The target is a bacterial octanoyltransferase.

Target sequence: MSNDEGLGSAADVGRLTNIPHHLLFVEHSPVYTLGKSGKEEHILIPPEEMAARGIEYFHINRGGDITFHGPQQVVGYPIIDLEQFKTDLGWYLRSLEEVIIRTMAEYGLKGERSKGETGVWLDPDIPGRERKICAMGIKCSRWITMHGFAFNINTDLSYFDHIVPCGIVGKQVTSLQKELGRAVDFEEVKIRLRKHFEEVFDVKLQE

Starting minibinder: KKKKKERKKIFLVDDELAQKIQKLFFELENLQDPSVRRVRFPRSFRVLVFSADDNDDDDDDVFRGLLRVVRRLVRREERRR

The predicted pose of the binder on its target:
Amino acid sequence: MSNDEGLGSAADVGRLTNIPHHLLFVEHSPVYTLGKSGKEEHILIPPEEMAARGIEYFHINRGGDITFHGPQQVVGYPIIDLEQFKTDLGWYLRSLEEVIIRTMAEYGLKGERSKGETGVWLDPDIPGRERKICAMGIKCSRWITMHGFAFNINTDLSYFDHIVPCGIVGKQVTSLQKELGRAVDFEEVKIRLRKHFEEVFDVKLQE
Amino acid sequence: KKKKKERKKIFLVDDELAQKIQKLFFELENLQDPSVRRVRFPRSFRVLVFSADDNDDDDDDVFRGLLRVVRRLVRREERRR
Repeated sequence: MSNDEGLGSAADVGRLTNIPHHLLFVEHSPVYTLGKSGKEEHILIPPEEMAARGIEYFHINRGGDITFHGPQQVVGYPIIDLEQFKTDLGWYLRSLEEVIIRTMAEYGLKGERSKGETGVWLDPDIPGRERKICAMGIKCSRWITMHGFAFNINTDLSYFDHIVPCGIVGKQVTSLQKELGRAVDFEEVKIRLRKHFEEVFDVKLQE
Repeated sequence: KKKKKERKKIFLVDDELAQKIQKLFFELENLQDPSVRRVRFPRSFRVLVFSADDNDDDDDDVFRGLLRVVRRLVRREERRR
């Protein structure tokens, strides 16, 4: 039943194609998620050991391969109708990268894009030093976005030792904590992420 | 910060409600997998949805709005099949 009675004026005729936009910030308990095109052999830990450690597993319908979410990682899930912004997935992904890059700059870190890959990296052009600090994977259906980004703040990076993400053989993951040599205020990072999200997308985040 | 006229609003959800909604998205994605039978929503979710506690709490309005987004996404996926 699609009886959405929130519409009531002439301006609402223009809004019949619009949805309310949302941004979710989530901190997961430990979980591995396998994207639609992923391969289960990229998970190196058996199911019984995952269960013993309290690690959940989901095979979900996003782009990409295996990744990890867990405590002290900020996962951002923008649910946005791109028809009201720009119907360009490349622009959308680059905008998410820009949010992370600007946030990292407040900590004196240079986040960079890596040609041919998504996410935010440090030293992507230095062989043996490439390390991803923010993974990104999206799904877009009729220009409405799902999934988003996973930004390592004080994340226990040992969880990544149990997976081999597609195309990242020989490349590492990192976090703000690892790069700075100290724990980082998790709530502070979310405040800065909100600020840069508003700047990059030219929006107002409403709590 | 430079503002344009008619800046779009995005509802930020950053608490227990966000976790409930994301878990719902995970469950709904599994329901859209052609190899998986549909499963019922948990009773606690159904009570939350049907109780429709219309107090002044903005969290309830955000949750109901997100449910409409979720329902629309599910319906769009069903029409594609």

Every structure and binding effect below comes from computational prediction, and none has been measured.

K8R+N30V is worth a look, because it is predicted to impair binding. In the starting binder, loop residue K8 rests against the target's Q84 and F85 and hydrogen-bonds to the backbones of Q84 and K204, while N30 only grazes the target's F58 and H59. The double mutant has no reliable modelled placement, so there are no new contacts to read, and either mutation could be responsible. The starting design remains the running best.

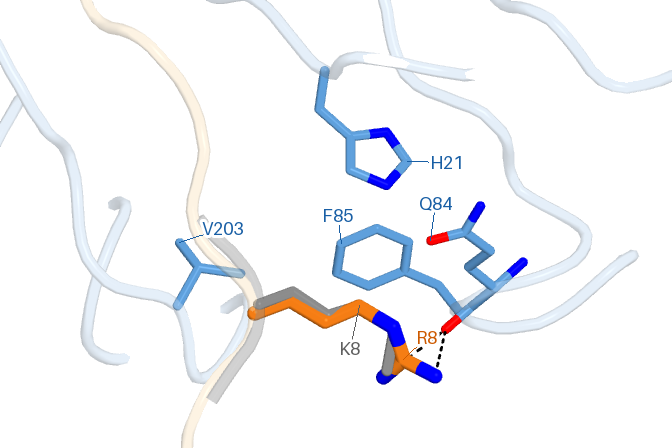
K8R near the target's H21, Q84, F85 and V203, with the old side chain gray, the new one orange and target residues blue. In every panel, a dashed line is a polar contact in that particular model; some don't hold up in repeat predictions, and the text doesn't count them.

Grafting R7H+N30Q onto the running best leaves its predicted grip unchanged. The binder's R7, also in a loop, forms a salt bridge with the target's D202 and contacts V203. Histidine keeps only D202, now through a hydrogen bond and packing, while the longer Q30 settles against the target's F58. Either these changes offset each other or neither matters much, and the pair is dropped.

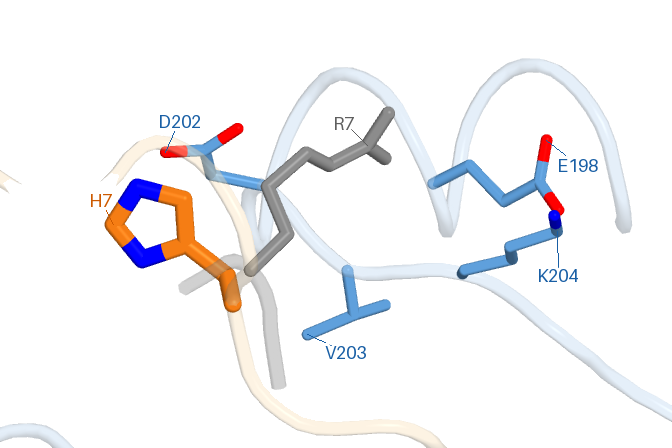
R7H with the target's E198, D202, V203 and K204.

Within the binder, the L66N change does not alter predicted affinity. L66, in the second helix, merely brushes the target's I79. The polar asparagine makes no lasting contact, and the binder shifts position. The leucine probably contributes too little in this design to be missed. L66 stays.

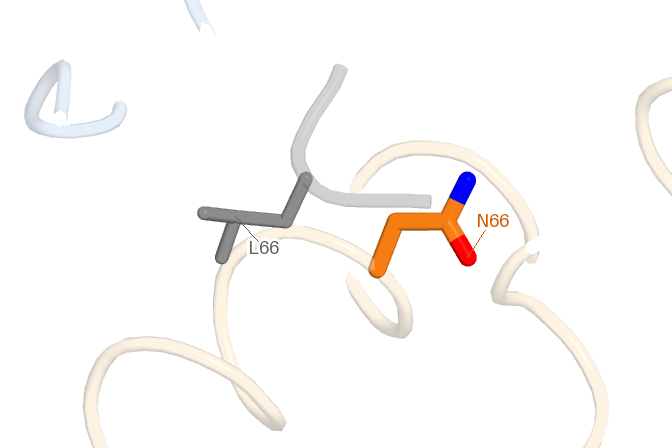
L66N, with the old binder laid onto the new pose and no target residue close enough to draw.

Here R71E+R76V keeps predicted binding steady. Neither of these second-helix arginines has a stable contact with the target. E71 finds none either, while V76 meets the target's R142 as the binder moves. That contact brings no net benefit, and neither mutation is kept.

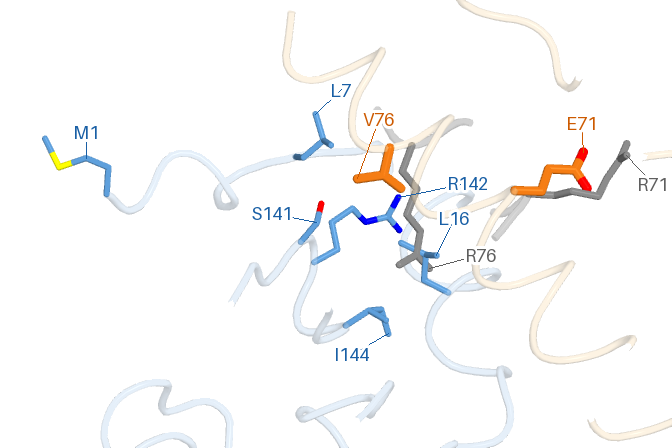
R76V and R71E with the target's M1, L7, L16, S141, R142 and I144.

F11Y+F25L is worth a look, because it doesn't move predicted binding. F11 lies in the binder's strand, pairing its backbone with the target's H21 and L23 and laying its ring against P20 and H22. Tyrosine preserves all this and also reaches the target's Q206. In the first helix, shrinking the binder's F25 to leucine gives up the target's I79 for a faint touch on M146, and the pose shifts. A small gain may be cancelling a small loss. The running best stands.

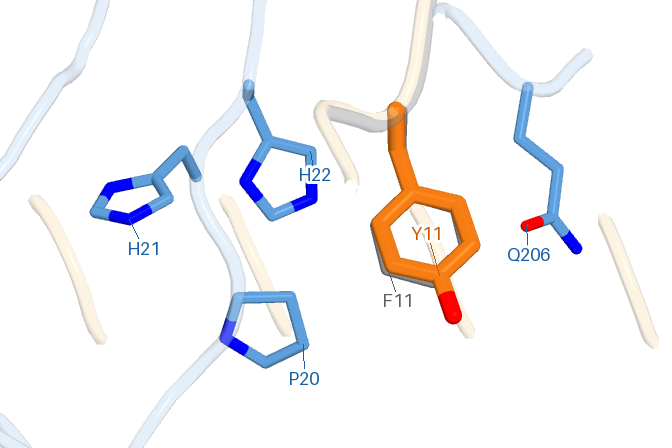
F11Y with the target's P20, H21, H22 and Q206.

Grafting F11N+F26Y onto the running best makes no difference to its modelled grip. N11 loses the target's P20 but hydrogen-bonds to Q206 and keeps the backbone pairing, which may be why such different side chains fit here. The binder's F26, in the first helix, sits against the target's H28, T33, F58 and I60. Tyrosine retains these and adds hydrogen bonds to the target's H69 and Y77. Elsewhere, the binder's K9 picks up Q206 and its R7 loses the salt bridge to D202. Extra hydrogen bonds do not guarantee a gain, since polar groups must shed water to form them. Neither mutation goes forward.

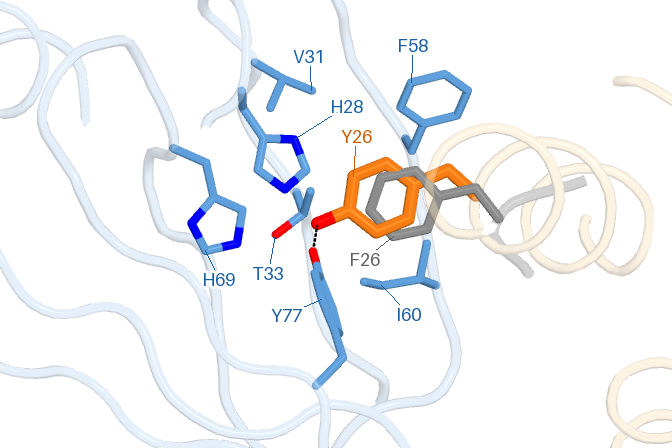
F26Y with the target's H28, V31, T33, F58, I60, H69 and Y77.

Within the binder, the D14L+N30L change sharply decreases predicted affinity. D14, just past the strand, packs against the target's F25 and forms a salt bridge with K190, despite the like charge of E187 nearby. Leucine cannot form that bridge, and the variant has no dependable pose. Losing the charge is a plausible cause, but both pairs that make the binder's lightly engaged N30 hydrophobic have now fared badly, so that position is suspect too. Both mutations are discarded.

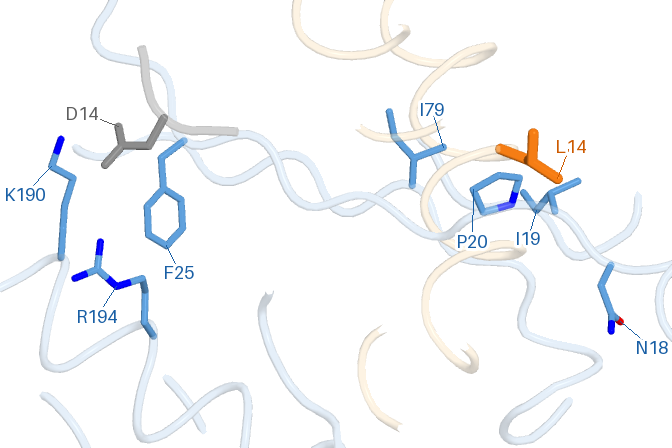
D14L, with the variant laid onto the earlier pose, near the target's N18, I19, P20, F25, I79, K190 and R194.

Here Q22A+R76E raises predicted binding. The binder's Q22, in the first helix, lies against the target's V26 and Y77, and alanine keeps both as the pose shifts. Position 76 has no stable contact before or after. A small nonpolar side chain may let the helix sit more comfortably, but the contacts do not explain the gain, and neither mutation is tested alone. This variant becomes the running best.

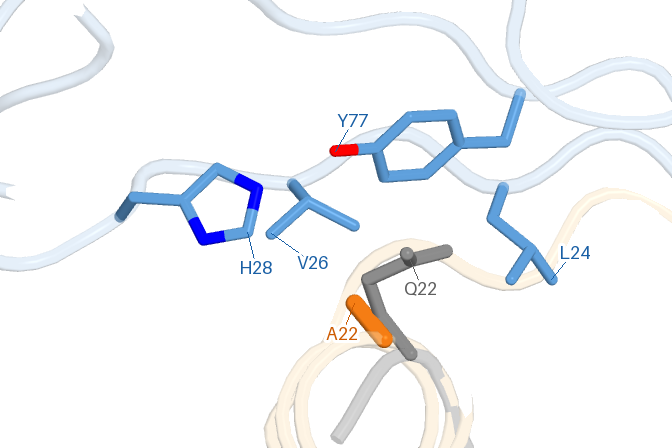
Q22A with the target's L24, V26, H28 and Y77.

A18Y is worth a look, because it is predicted to impair binding severely. The binder's A18 just skims the target's L24, F25 and V26, and with tyrosine there the complex cannot be modelled with confidence. The likely reason is lack of room: a lightly touching alanine can mark a tight gap that a ring would force open. A18 stays.

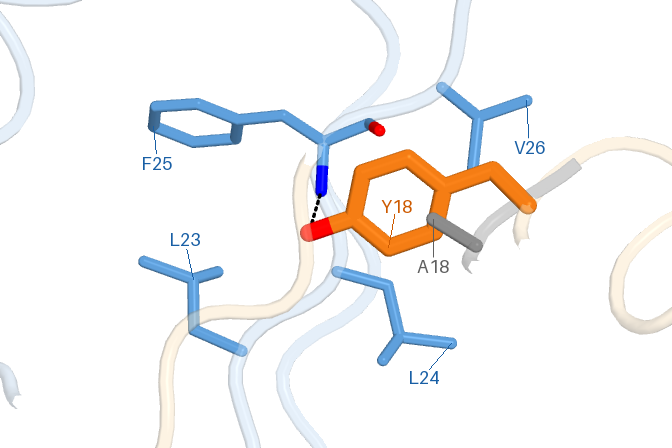
A18Y with the target's L23, L24, F25 and V26.

Grafting L66Y onto the running best improves its predicted grip. In the current pose, L66 packs against the target's M146. Tyrosine keeps that contact, extends to I79 and hydrogen-bonds to the backbone of T145. Along the same helix, the binder's F63 trades the target's M146 for R142, V70 gains I19 and R71 gains L16, while the binder's D59 and D60 lose hydrogen bonds to N61 and S141. Together with the neutral L66N result, this suggests an underused site that rewards a larger ring with a polar tip. L66Y joins the running best.

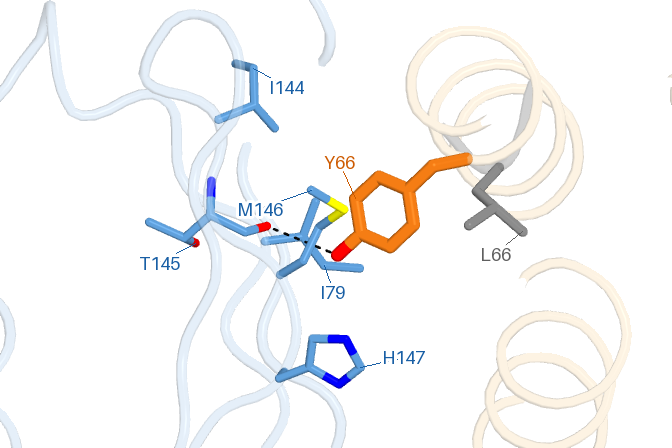
L66Y with the target's I79, I144, T145, M146 and H147.

Within the binder, the K23R+D61R change increases predicted affinity. K23, in the first helix, forms a salt bridge with the target's E56 and leans on F58, and arginine keeps just the bridge. Position 61, in the second helix, has no lasting target contact with either residue. Arginine may pair better with E56, or reversing the charge at 61 may steady the acid-rich stretch of binder around it, but the contacts settle neither idea. Both mutations are carried forward.

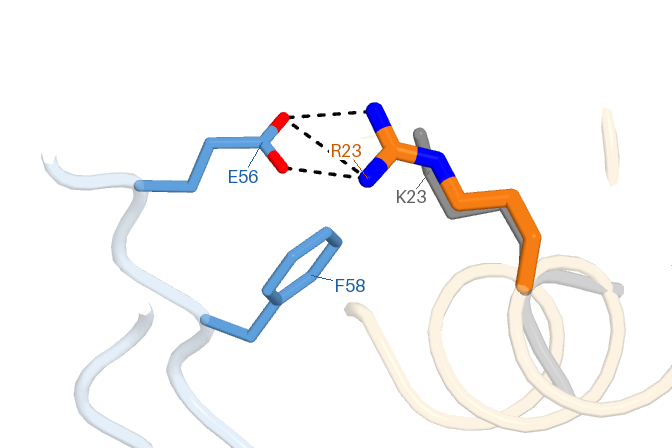
K23R with the target's E56 and F58.

Here K3R+I10V keeps predicted binding level. The binder's K3 has no stable partner, whereas R3 forms a salt bridge with the target's D202. I10 sits in the strand, tucked among the target's H21, H22, L23, I80, F197, V203 and L205, with its backbone bonded to K204 and Q206. The shorter valine loses only F197. The binder's E29 also gains a backbone bond to the target's N61, and its E77 meets H22. With no net gain, the pair is set aside.

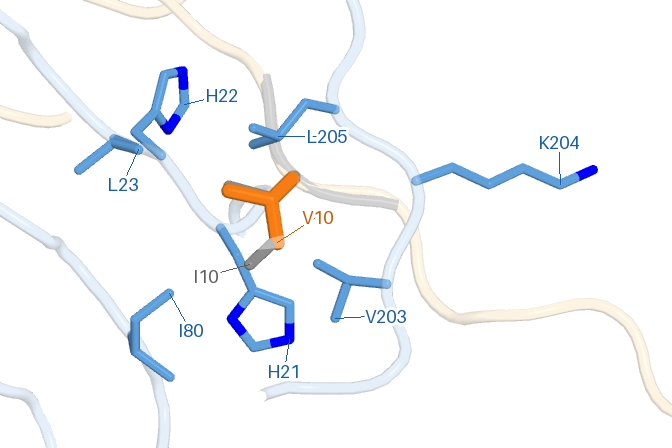
I10V with the target's H21, H22, L23, I80, V203, K204 and L205.

I10V alone is worth a look, because it doesn't move predicted binding. Valine again gives up the target's F197 and keeps the rest, while the binder's L67 and R71 make new contacts with the target's T17 and the backbone of L16. This pocket apparently accepts a slightly smaller branched side chain, and the comparison implies that K3R adds little in the previous round. I10 is retained.

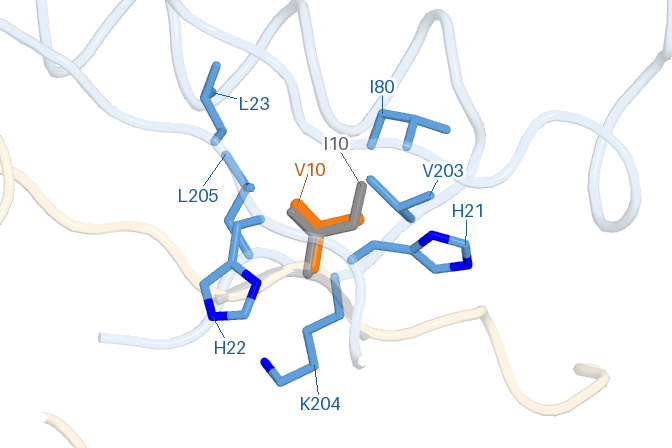
I10V on its own, with the target's H21, H22, L23, I80, V203, K204 and L205.

Grafting L48T+F63A onto the running best greatly loosens its predicted grip. The binder's loop position 48 makes no steady contact as leucine or threonine. F63, in the second helix, spreads across the target's T17, S141, R142 and I144, whereas alanine only grazes S141 and M146. The binder's Y66 also stops packing against T145. Losing the ring is the likelier cause, although an effect of L48T on the binder's fold cannot be excluded. Neither is kept.

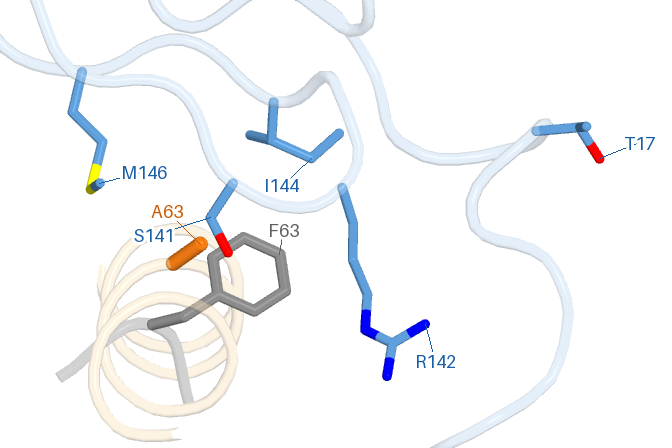
F63A with the target's T17, S141, R142, I144 and M146.

Within the binder, the R68E change does not alter expected affinity. This second-helix position has no lasting target contact with either charge, which probably explains why the reversal goes unnoticed. R68 stays.

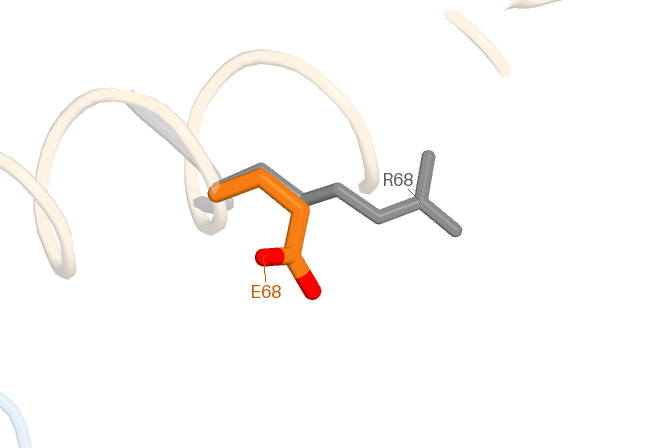
R68E, with no target residue close enough to draw.

Here K8N keeps predicted binding steady. Asparagine stops packing against the target's Q84 but retains F85 and the hydrogen bonds to the backbones of Q84 and K204, and the binder's E77 gains H22. A positive charge therefore seems unnecessary at position 8, though this leaves open whether the bulkier arginine is at fault in the first round. The running best keeps K8.

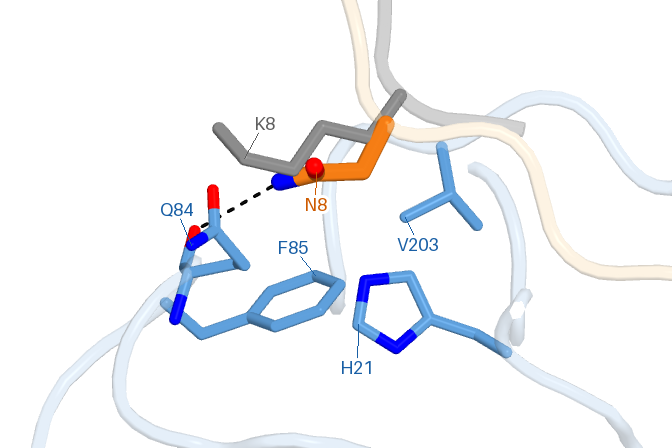
K8N with the target's H21, Q84, F85 and V203.

K9D is worth a look, because it doesn't move predicted binding despite reversing a charge in the binder's strand. K9 lies against the target's Q206, and aspartate keeps that contact and adds a hydrogen bond. An uncharged partner like glutamine plausibly accommodates either charge. The mutation is not adopted.

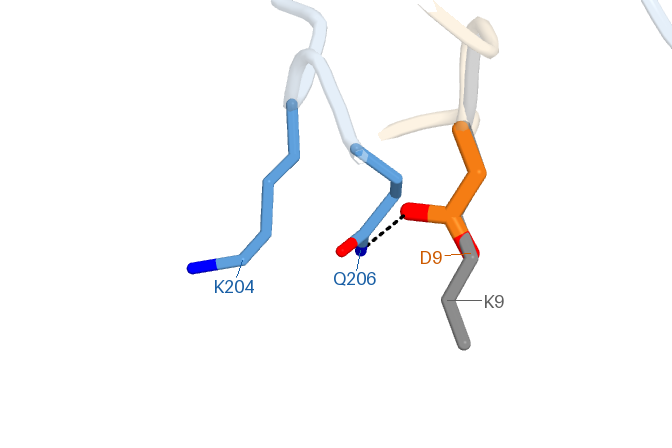
K9D with the target's K204 and Q206.

The best design overall carries Q22A+K23R+D61R+L66Y+R76E. It is predicted to bind far better than the starting design, and its interface is modelled with confidence.

Final sequence: KKKKKERKKIFLVDDELAQKIARLFFELENLQDPSVRRVRFPRSFRVLVFSADDNDDDDDRVFRGYLRVVRRLVREEERRR

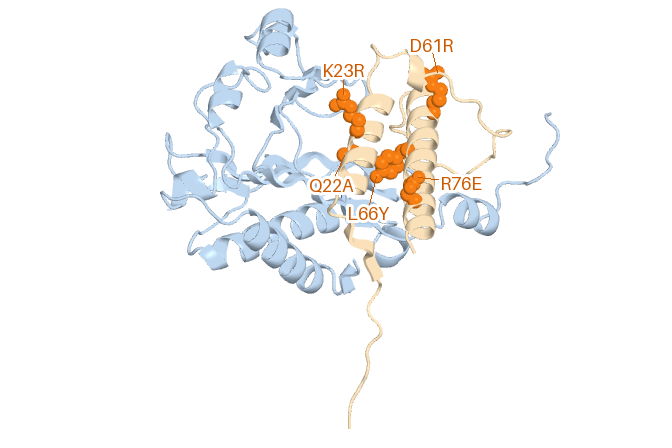
The whole final complex, with the target pale blue, the binder pale orange and side chains that differ from the start as orange spheres.

For this target, the predictions favor a binder whose residues 8 to 13 pair their backbone with the target's H21, L23, F25, K204 and Q206. Binder position 10 suits a branched hydrophobic side chain, either isoleucine or valine, while 9 and 11 accept quite different residues. Just beyond the strand, D14 is best kept opposite the target's K190.

In the binder's first helix, the predictions favor alanine at 18, and the best design has alanine at 22, an aromatic ring at 26 and arginine at 23 facing the target's E56. In the second helix, they favor F63 against the target's T17 and S141 to I144, and Y66 against I79, T145 and M146, the only gain traced to a single mutation. R61 and E76 come with the improving pairs but have no steady target contact.

Avoid bulk at binder position 18 and, since these appear only in paired mutations, be wary of stripping the ring from 63, removing the charge at 14 or making 30 hydrophobic. An added hydrogen bond or salt bridge at the edge of the interface is seldom enough to improve predicted binding.